Q: An isoleucine sits between two cysteines in a loop of the target, ORF133, at the site of an 86-residue minibinder. These are the sequences.

Target: MKKHEVKDKRRLVKKNGTKVTVINKNDKRITSPSRICCICGEQLSKINYSNGTVLAKEDHIHIQYGSLVYLDMCKNVSNCYKNLKERGELDE

Starting binder: MEEIDEDSEEVKEAFKLLAKRFAKRGSIPIRVRLKNGKIKQVRLTKKKFRKVYRKKYGDDKEYEEYEYLLLKLALSIISEEEFLEQ

The predicted pose of the binder on its target:
């Protein structure tokens, strides 16, 4: 692999449109009731069944890669470590 | 609701853990927006990662967003010294 080509790809990766947003608990501006942490599976959104609205269940990080791909993950990563450890899924 | 730098310490630590999960499980869940506007969760496998990487870097196409995630995960393993020696 040529050194110049790899550096060019790194610059392109860093300049592509990635948006990272902190979502605070109880934020009502989110629209997806099915947000889960991609690391540990923690539920990050919920629906208020009395009025059908969606809100953030927990503080989380919402990542949008361009227009098509999304990730959500716990804001407090120690929650991920705890959940994985309890299930025996955490290797050191 | 606040936008943050992807290089923040919170994001970096989360990505380190995500990379460990990818290495151990062979796949990670991602969410993809379909043409009808619905969001679907799919699993990104190591096999698909390599296939997507080759397809997107093979010609003049613009870089795709999940290649960014995949490349960032891959680069988190390679030391800067090893990277420069290639």

How do the two meet?

A: The binder's first helix lies against that isoleucine, I39, and the target's V77, Y81 and L84. Its N-terminus pairs with the target strand at V20 and V22, and its first strand pairs with target L68 and Y70. Every structure and outcome here is computed, and none is measured. Each design is compared with the incumbent, the best so far.

Q: Is the design with R21K, K24M and Y68I predicted to bind more strongly?

A: No, it appears to bind far more weakly. In the first helix, binder R21 hydrogen-bonds to the backbone of target I39, rests on L84 and forms a salt bridge with E89. Lysine keeps the charge but only grazes them. Methionine at 24 gives up a salt bridge to target D91, while position 68 makes no lasting contact either way. The lost polar links are a plausible cause.

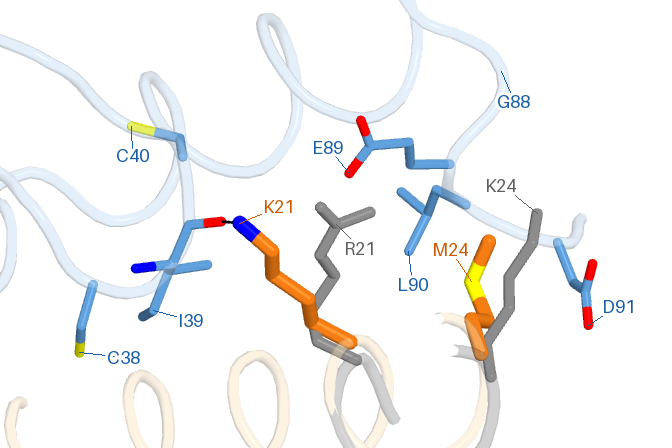
R21K and K24M near target I39, E89 and D91, with old side chains gray, new ones orange and target residues blue. Dashes in these pictures mark polar contacts in a single prediction; the discussion ignores those that don't recur across predictions.

Q: What is the verdict on R31Q: a help, a hindrance or neither?

A: Neither, by prediction. This first-strand position loses a hydrogen bond to target S32 and a salt bridge to D72, but also escapes the like charge of R35. Glutamine keeps the backbone pairing with target Y70, which may matter more than the side chain.

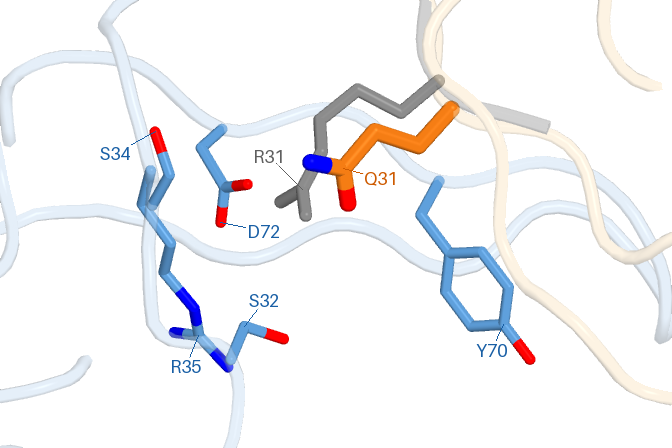
R31Q with target S32, R35, Y70 and D72.

Q: Does M1W help or hurt?

A: Neither, in the model. Like methionine, tryptophan at the binder's tip lies on target T21, I23 and R29, and it adds I30 and a hydrogen bond to D27. Extra contact at a potentially mobile chain end seems to be worth little.

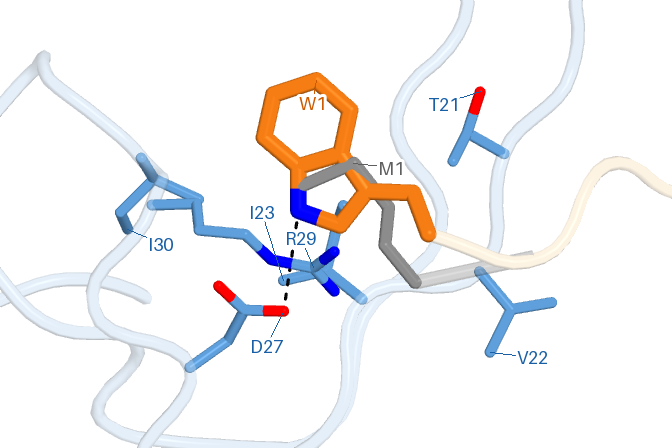
M1W with target T21, I23, D27, R29 and I30.

Q: Which way do M1G, K72H and L73V together shift affinity?

A: Upward; predicted affinity rises, and this design becomes the incumbent. Glycine surrenders most of the tip's packing, but two previously unengaged positions in the third helix now reach the target. Binder H72 lies against target V13 and Y65 and hydrogen-bonds to the latter, while binder V73 meets target K9 and V13. The binder's D5 and E6 also gain salt bridges to target K14. Engaging this helical face probably helps, though the replacements share the credit.

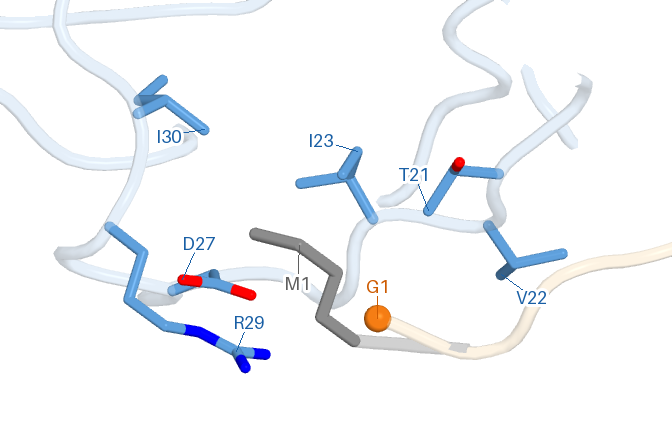
M1G with target T21, V22, I23 and R29.

Q: Is the A14F design predicted to bind more strongly?

A: No, it appears to bind more weakly. In the first helix, binder A14 touches only target M73, whereas phenylalanine also reaches I39, I61, V77, C80 and their neighbours. Yet binder V11 loses target I61, and binder L17 loses target V77. The ring may be wedging the helix out of position.

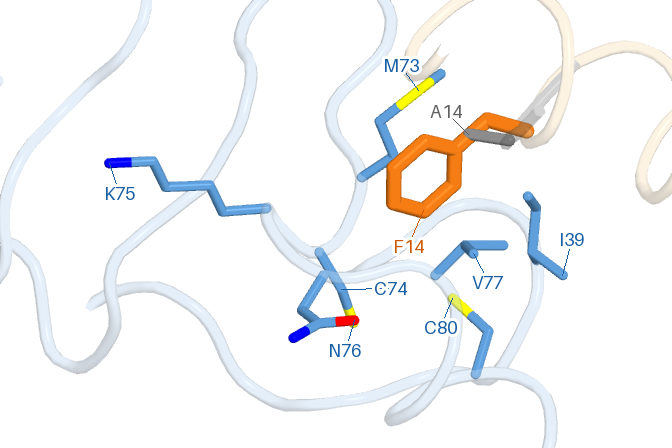
A14F among target I39, M73, V77 and C80.

Q: And the verdict on Y57F?

A: A predicted help, so it joins the incumbent. This second-helix residue rests on target L12 with or without its hydroxyl. A less polar ring may suit a leucine better, but the contacts do not explain the gain, and a few elsewhere even disappear.

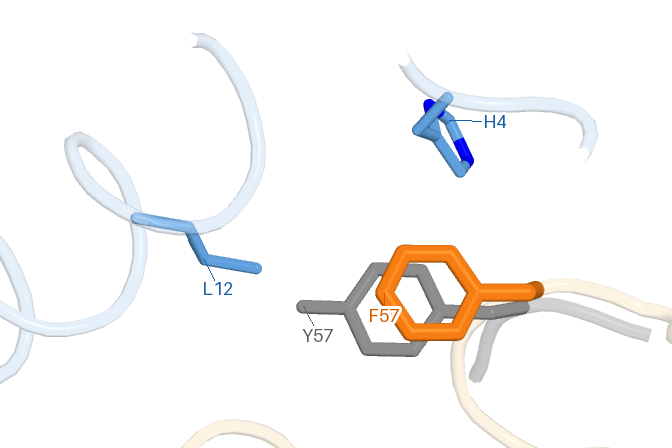
Y57F with target H4 and L12.

Q: Does A14V help or hurt?

A: It hurts predicted binding. Valine keeps target M73 and adds V77, while packing is lost elsewhere, including binder E6 on target V13 and binder R33 on target Y70. With phenylalanine also faring worse, the inference is that this spot has little room beyond a methyl group. Valine is also less suited to a helix than alanine.

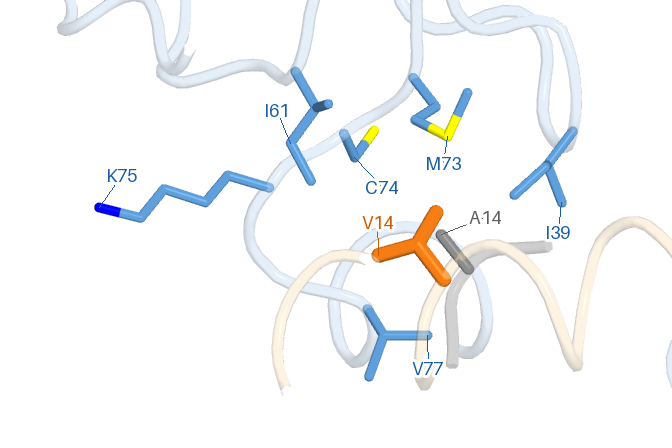
A14V among target I39, I61, M73 and V77.

Q: Which way do R21Q, Y53F and L75P move affinity?

A: Sharply downward, by prediction, and the model cannot place the binder reliably. In the incumbent, binder R21 links to target I39 and E89, binder Y53 only brushes target K9, and binder L75 lies on target Y65. Glutamine removes a charge and proline could disrupt the third helix, but there are no trustworthy new contacts to test either idea.

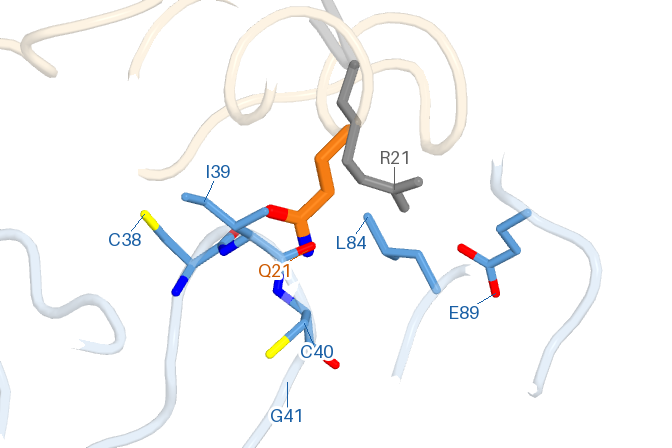
R21Q, laid onto the earlier design's pose, near target I39, L84 and E89.

Q: Is the design with K20R, L69M and L70M predicted to bind more strongly?

A: No, it appears comparable, and the incumbent stays. Arginine at 20 gains a hydrogen bond to target Y81. In the third helix, methionine at 69 keeps target R10 but loses V6 and K9, while methionine at 70 keeps K9 and adds the target's M1. Binder R25 loses its salt bridge to target E89 as binder K24 gains one to D91. The gains and losses may cancel.

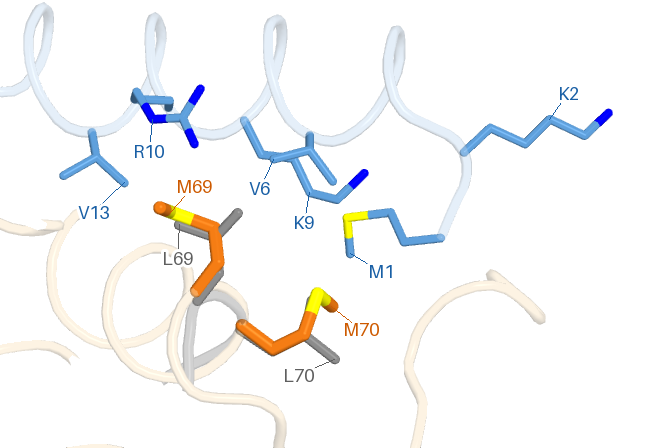
L69M and L70M with target M1, V6, K9 and R10.

Q: Is R21Y a help, a hindrance or neither?

A: A large hindrance, as modelled. Tyrosine still lies against target I39 and L84, but the hydrogen bond to the I39 backbone and the salt bridge to E89 vanish, as does binder R25's bridge to E89. This lone replacement suggests that packing is not enough here. Arginine's long, charged side chain can serve both polar partners at once.

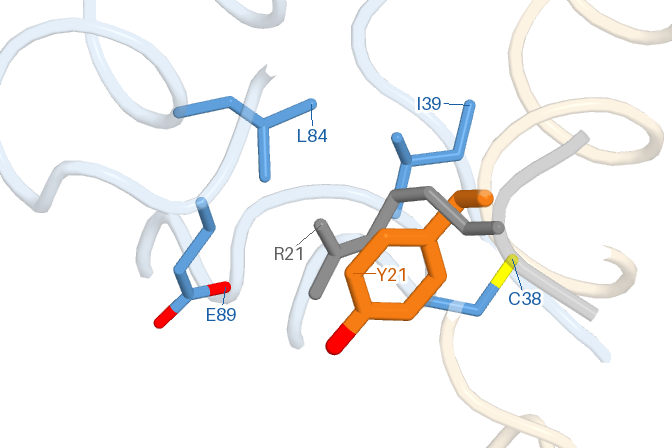
R21Y with target C38, I39, L84 and E89.

Q: Do D5E, F15L and H72K together help or hurt?

A: They hurt, according to the prediction. Glutamate at 5 loses the salt bridge to target K14, as does the binder's neighbouring E6. Leucine at 15 only skims the hydrophobic patch of target I63, L71 and M73 that phenylalanine covers. Lysine at 72 still rests on target Y65 but loses the hydrogen bond and the packing on V13. Any of these could contribute.

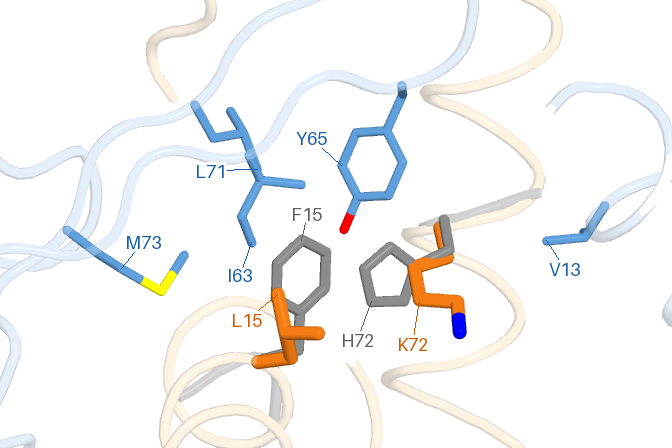
F15L and H72K with target V13, I63, Y65, L71 and M73.

Q: In which direction do V11F, A14S and E80V shift affinity?

A: Downward; predicted affinity drops steeply. Binder V11 fits against target I61, which the bulkier phenylalanine hardly reaches. Serine at 14 trades target M73 for V77, bringing a hydroxyl to a nonpolar surface, and valine at 80 settles on target L68. Binder I4 also loses its backbone bond to target V20, so the changes may together unseat the N-terminal segment.

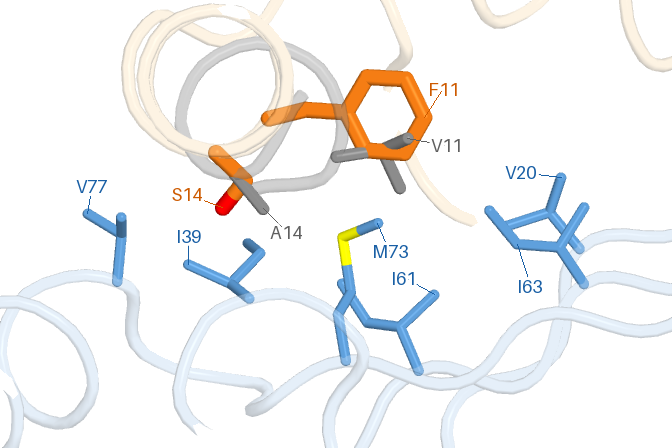
A14S and V11F with target V20, I61, M73 and V77.

Q: Is the design with L18F, P29K and R31Q predicted to bind more strongly?

A: No, it appears much weaker. Phenylalanine at 18 keeps target C38 and I39 and adds L71. Lysine at 29 loses most of proline's packing on target C38, while position 31 stays paired with target Y70. Since R31Q alone is neutral in the starting design, suspicion falls on the other two, perhaps through crowding near C38 or loss of proline's rigidity.

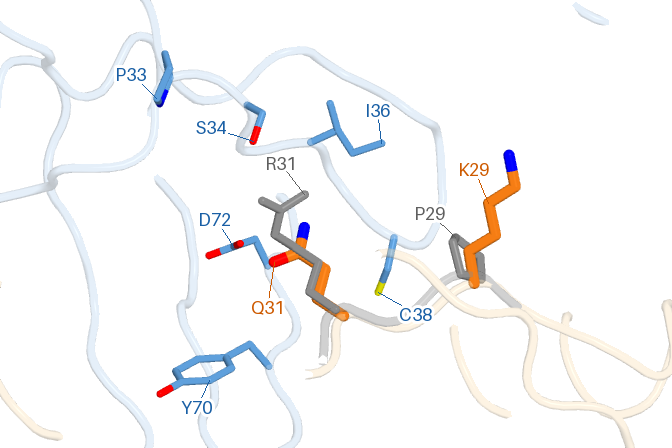
R31Q and P29K with target I36, C38, Y70 and D72.

Q: What is the verdict on E6L, F15L and L69E?

A: A predicted hindrance. Leucine at 6 leaves target V13 and K14 for T18 and V20, and the salt bridges from binder positions 5 and 6 both go. Leucine at 15 keeps only target M73. Glutamate at 69 forms a salt bridge with target R10 but abandons V6 and K9. That new charge pair apparently cannot repay the losses.

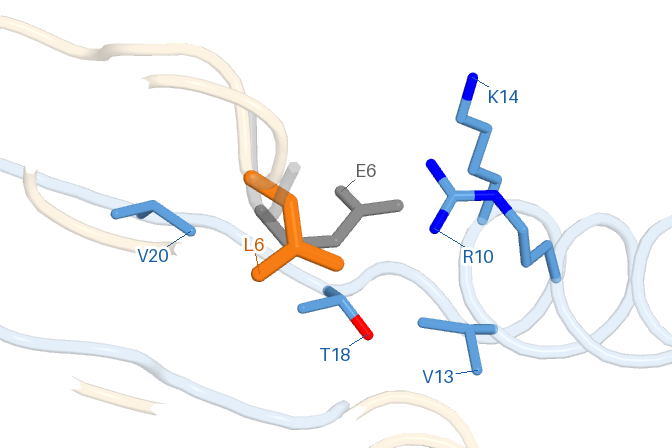
E6L with target V13, K14, T18 and V20.

Q: Does combining E6L, F15L and R21I help or hurt?

A: It hurts in the model. Leucine at 6 stays on target V13 but cannot pair with the charge of K14, and leucine at 15 again holds only target M73. Isoleucine at 21 keeps just target L84, losing I39 and E89. This fits a need for arginine there, although the effects cannot be separated.

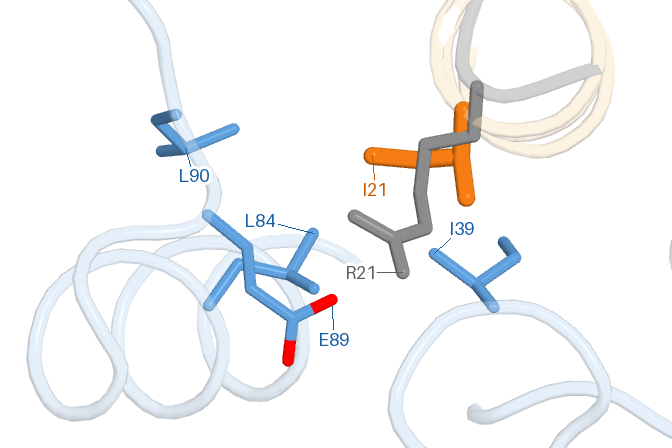
R21I with target I39, L84 and E89.

Q: Which way do L17F, K24N and E80L shift affinity?

A: Far downward, by prediction. Phenylalanine at 17 keeps leucine's partners, target I39, V77, Y81 and L84, and adds C80. Asparagine at 24 hydrogen-bonds to target D91, and leucine at 80 finds no stable partner. Binder R25 loses its bridge to target E89, and binder I30 leaves target L71. The ring may overfill its pocket, but the contacts do not clearly account for so large a fall.

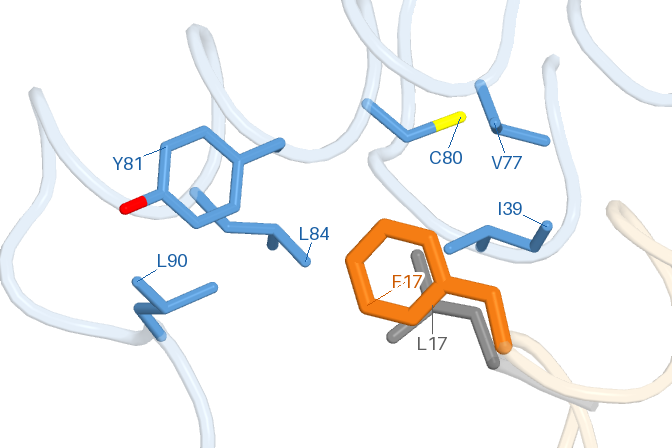
L17F among target I39, V77, C80, Y81 and L84.

Q: Is the design with H72K alone predicted to bind more strongly?

A: No, it appears to bind more weakly. Histidine sits against target V13 and Y65 and hydrogen-bonds to the tyrosine, whereas lysine scarcely meets either. Binder D5 also loses its bridge to target K14. Because this reverses just one of the incumbent's replacements, it supports a real contribution from histidine, probably through a compact ring that both packs and hydrogen-bonds.

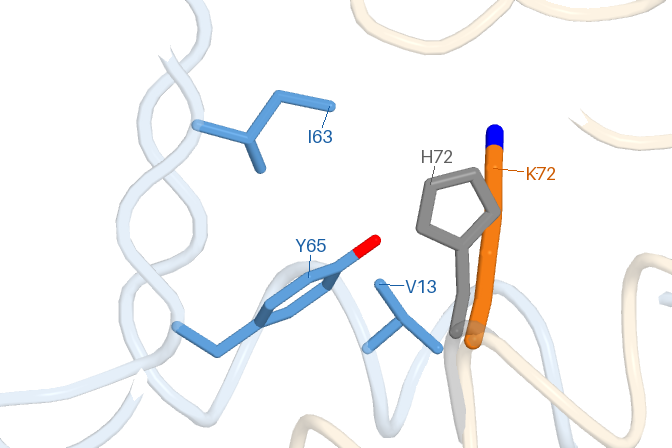
H72K with target V13, I63 and Y65.

Q: Which design is best overall?

A: The one carrying M1G, Y57F, K72H and L73V. Its interface is modelled with confidence, and it is predicted to bind far better than the start.

Final binder: GEEIDEDSEEVKEAFKLLAKRFAKRGSIPIRVRLKNGKIKQVRLTKKKFRKVYRKKFGDDKEYEEYEYLLLHVALSIISEEEFLEQ

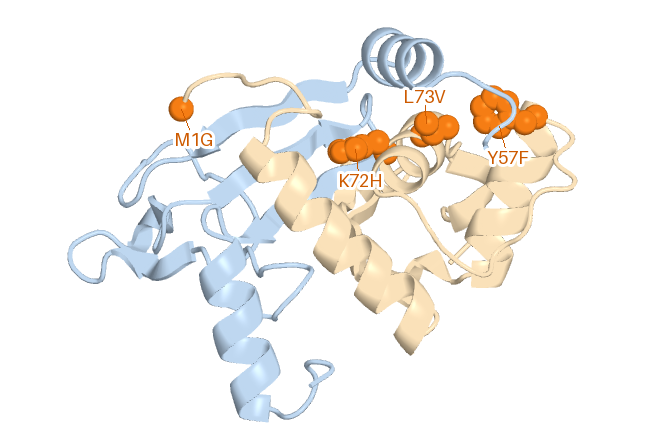
The final complex, with the target pale blue, the binder pale orange and side chains that differ from the start as orange spheres.

Q: What does this target want from a binder?

A: The predictions favor a closely fitted hydrophobic first helix held by specific polar links. Single replacements give the clearest guidance: arginine at binder position 21 for target I39 and E89, alanine at 14 against M73, histidine at 72 between V13 and Y65, and phenylalanine at 57 on L12.

Combined replacements suggest, less firmly, keeping binder V11, F15, L17, L18 and P29 on the hydrophobic surface around target C38, I39, I61 and M73. They also favor binder L69 and V73 along the target's K9 helix, and the acidic binder D5 and E6 beside target K14. The best design retains backbone pairing at binder positions 2, 4, 31 and 33, though the side chains at 1 and 31 seem tolerant.

The predictions argue against extra bulk at 14, giving up arginine's polar links at 21, and lysine at 72. Larger rings elsewhere in the first helix and proline in the third also warrant caution, since they appear only in designs that fare much worse.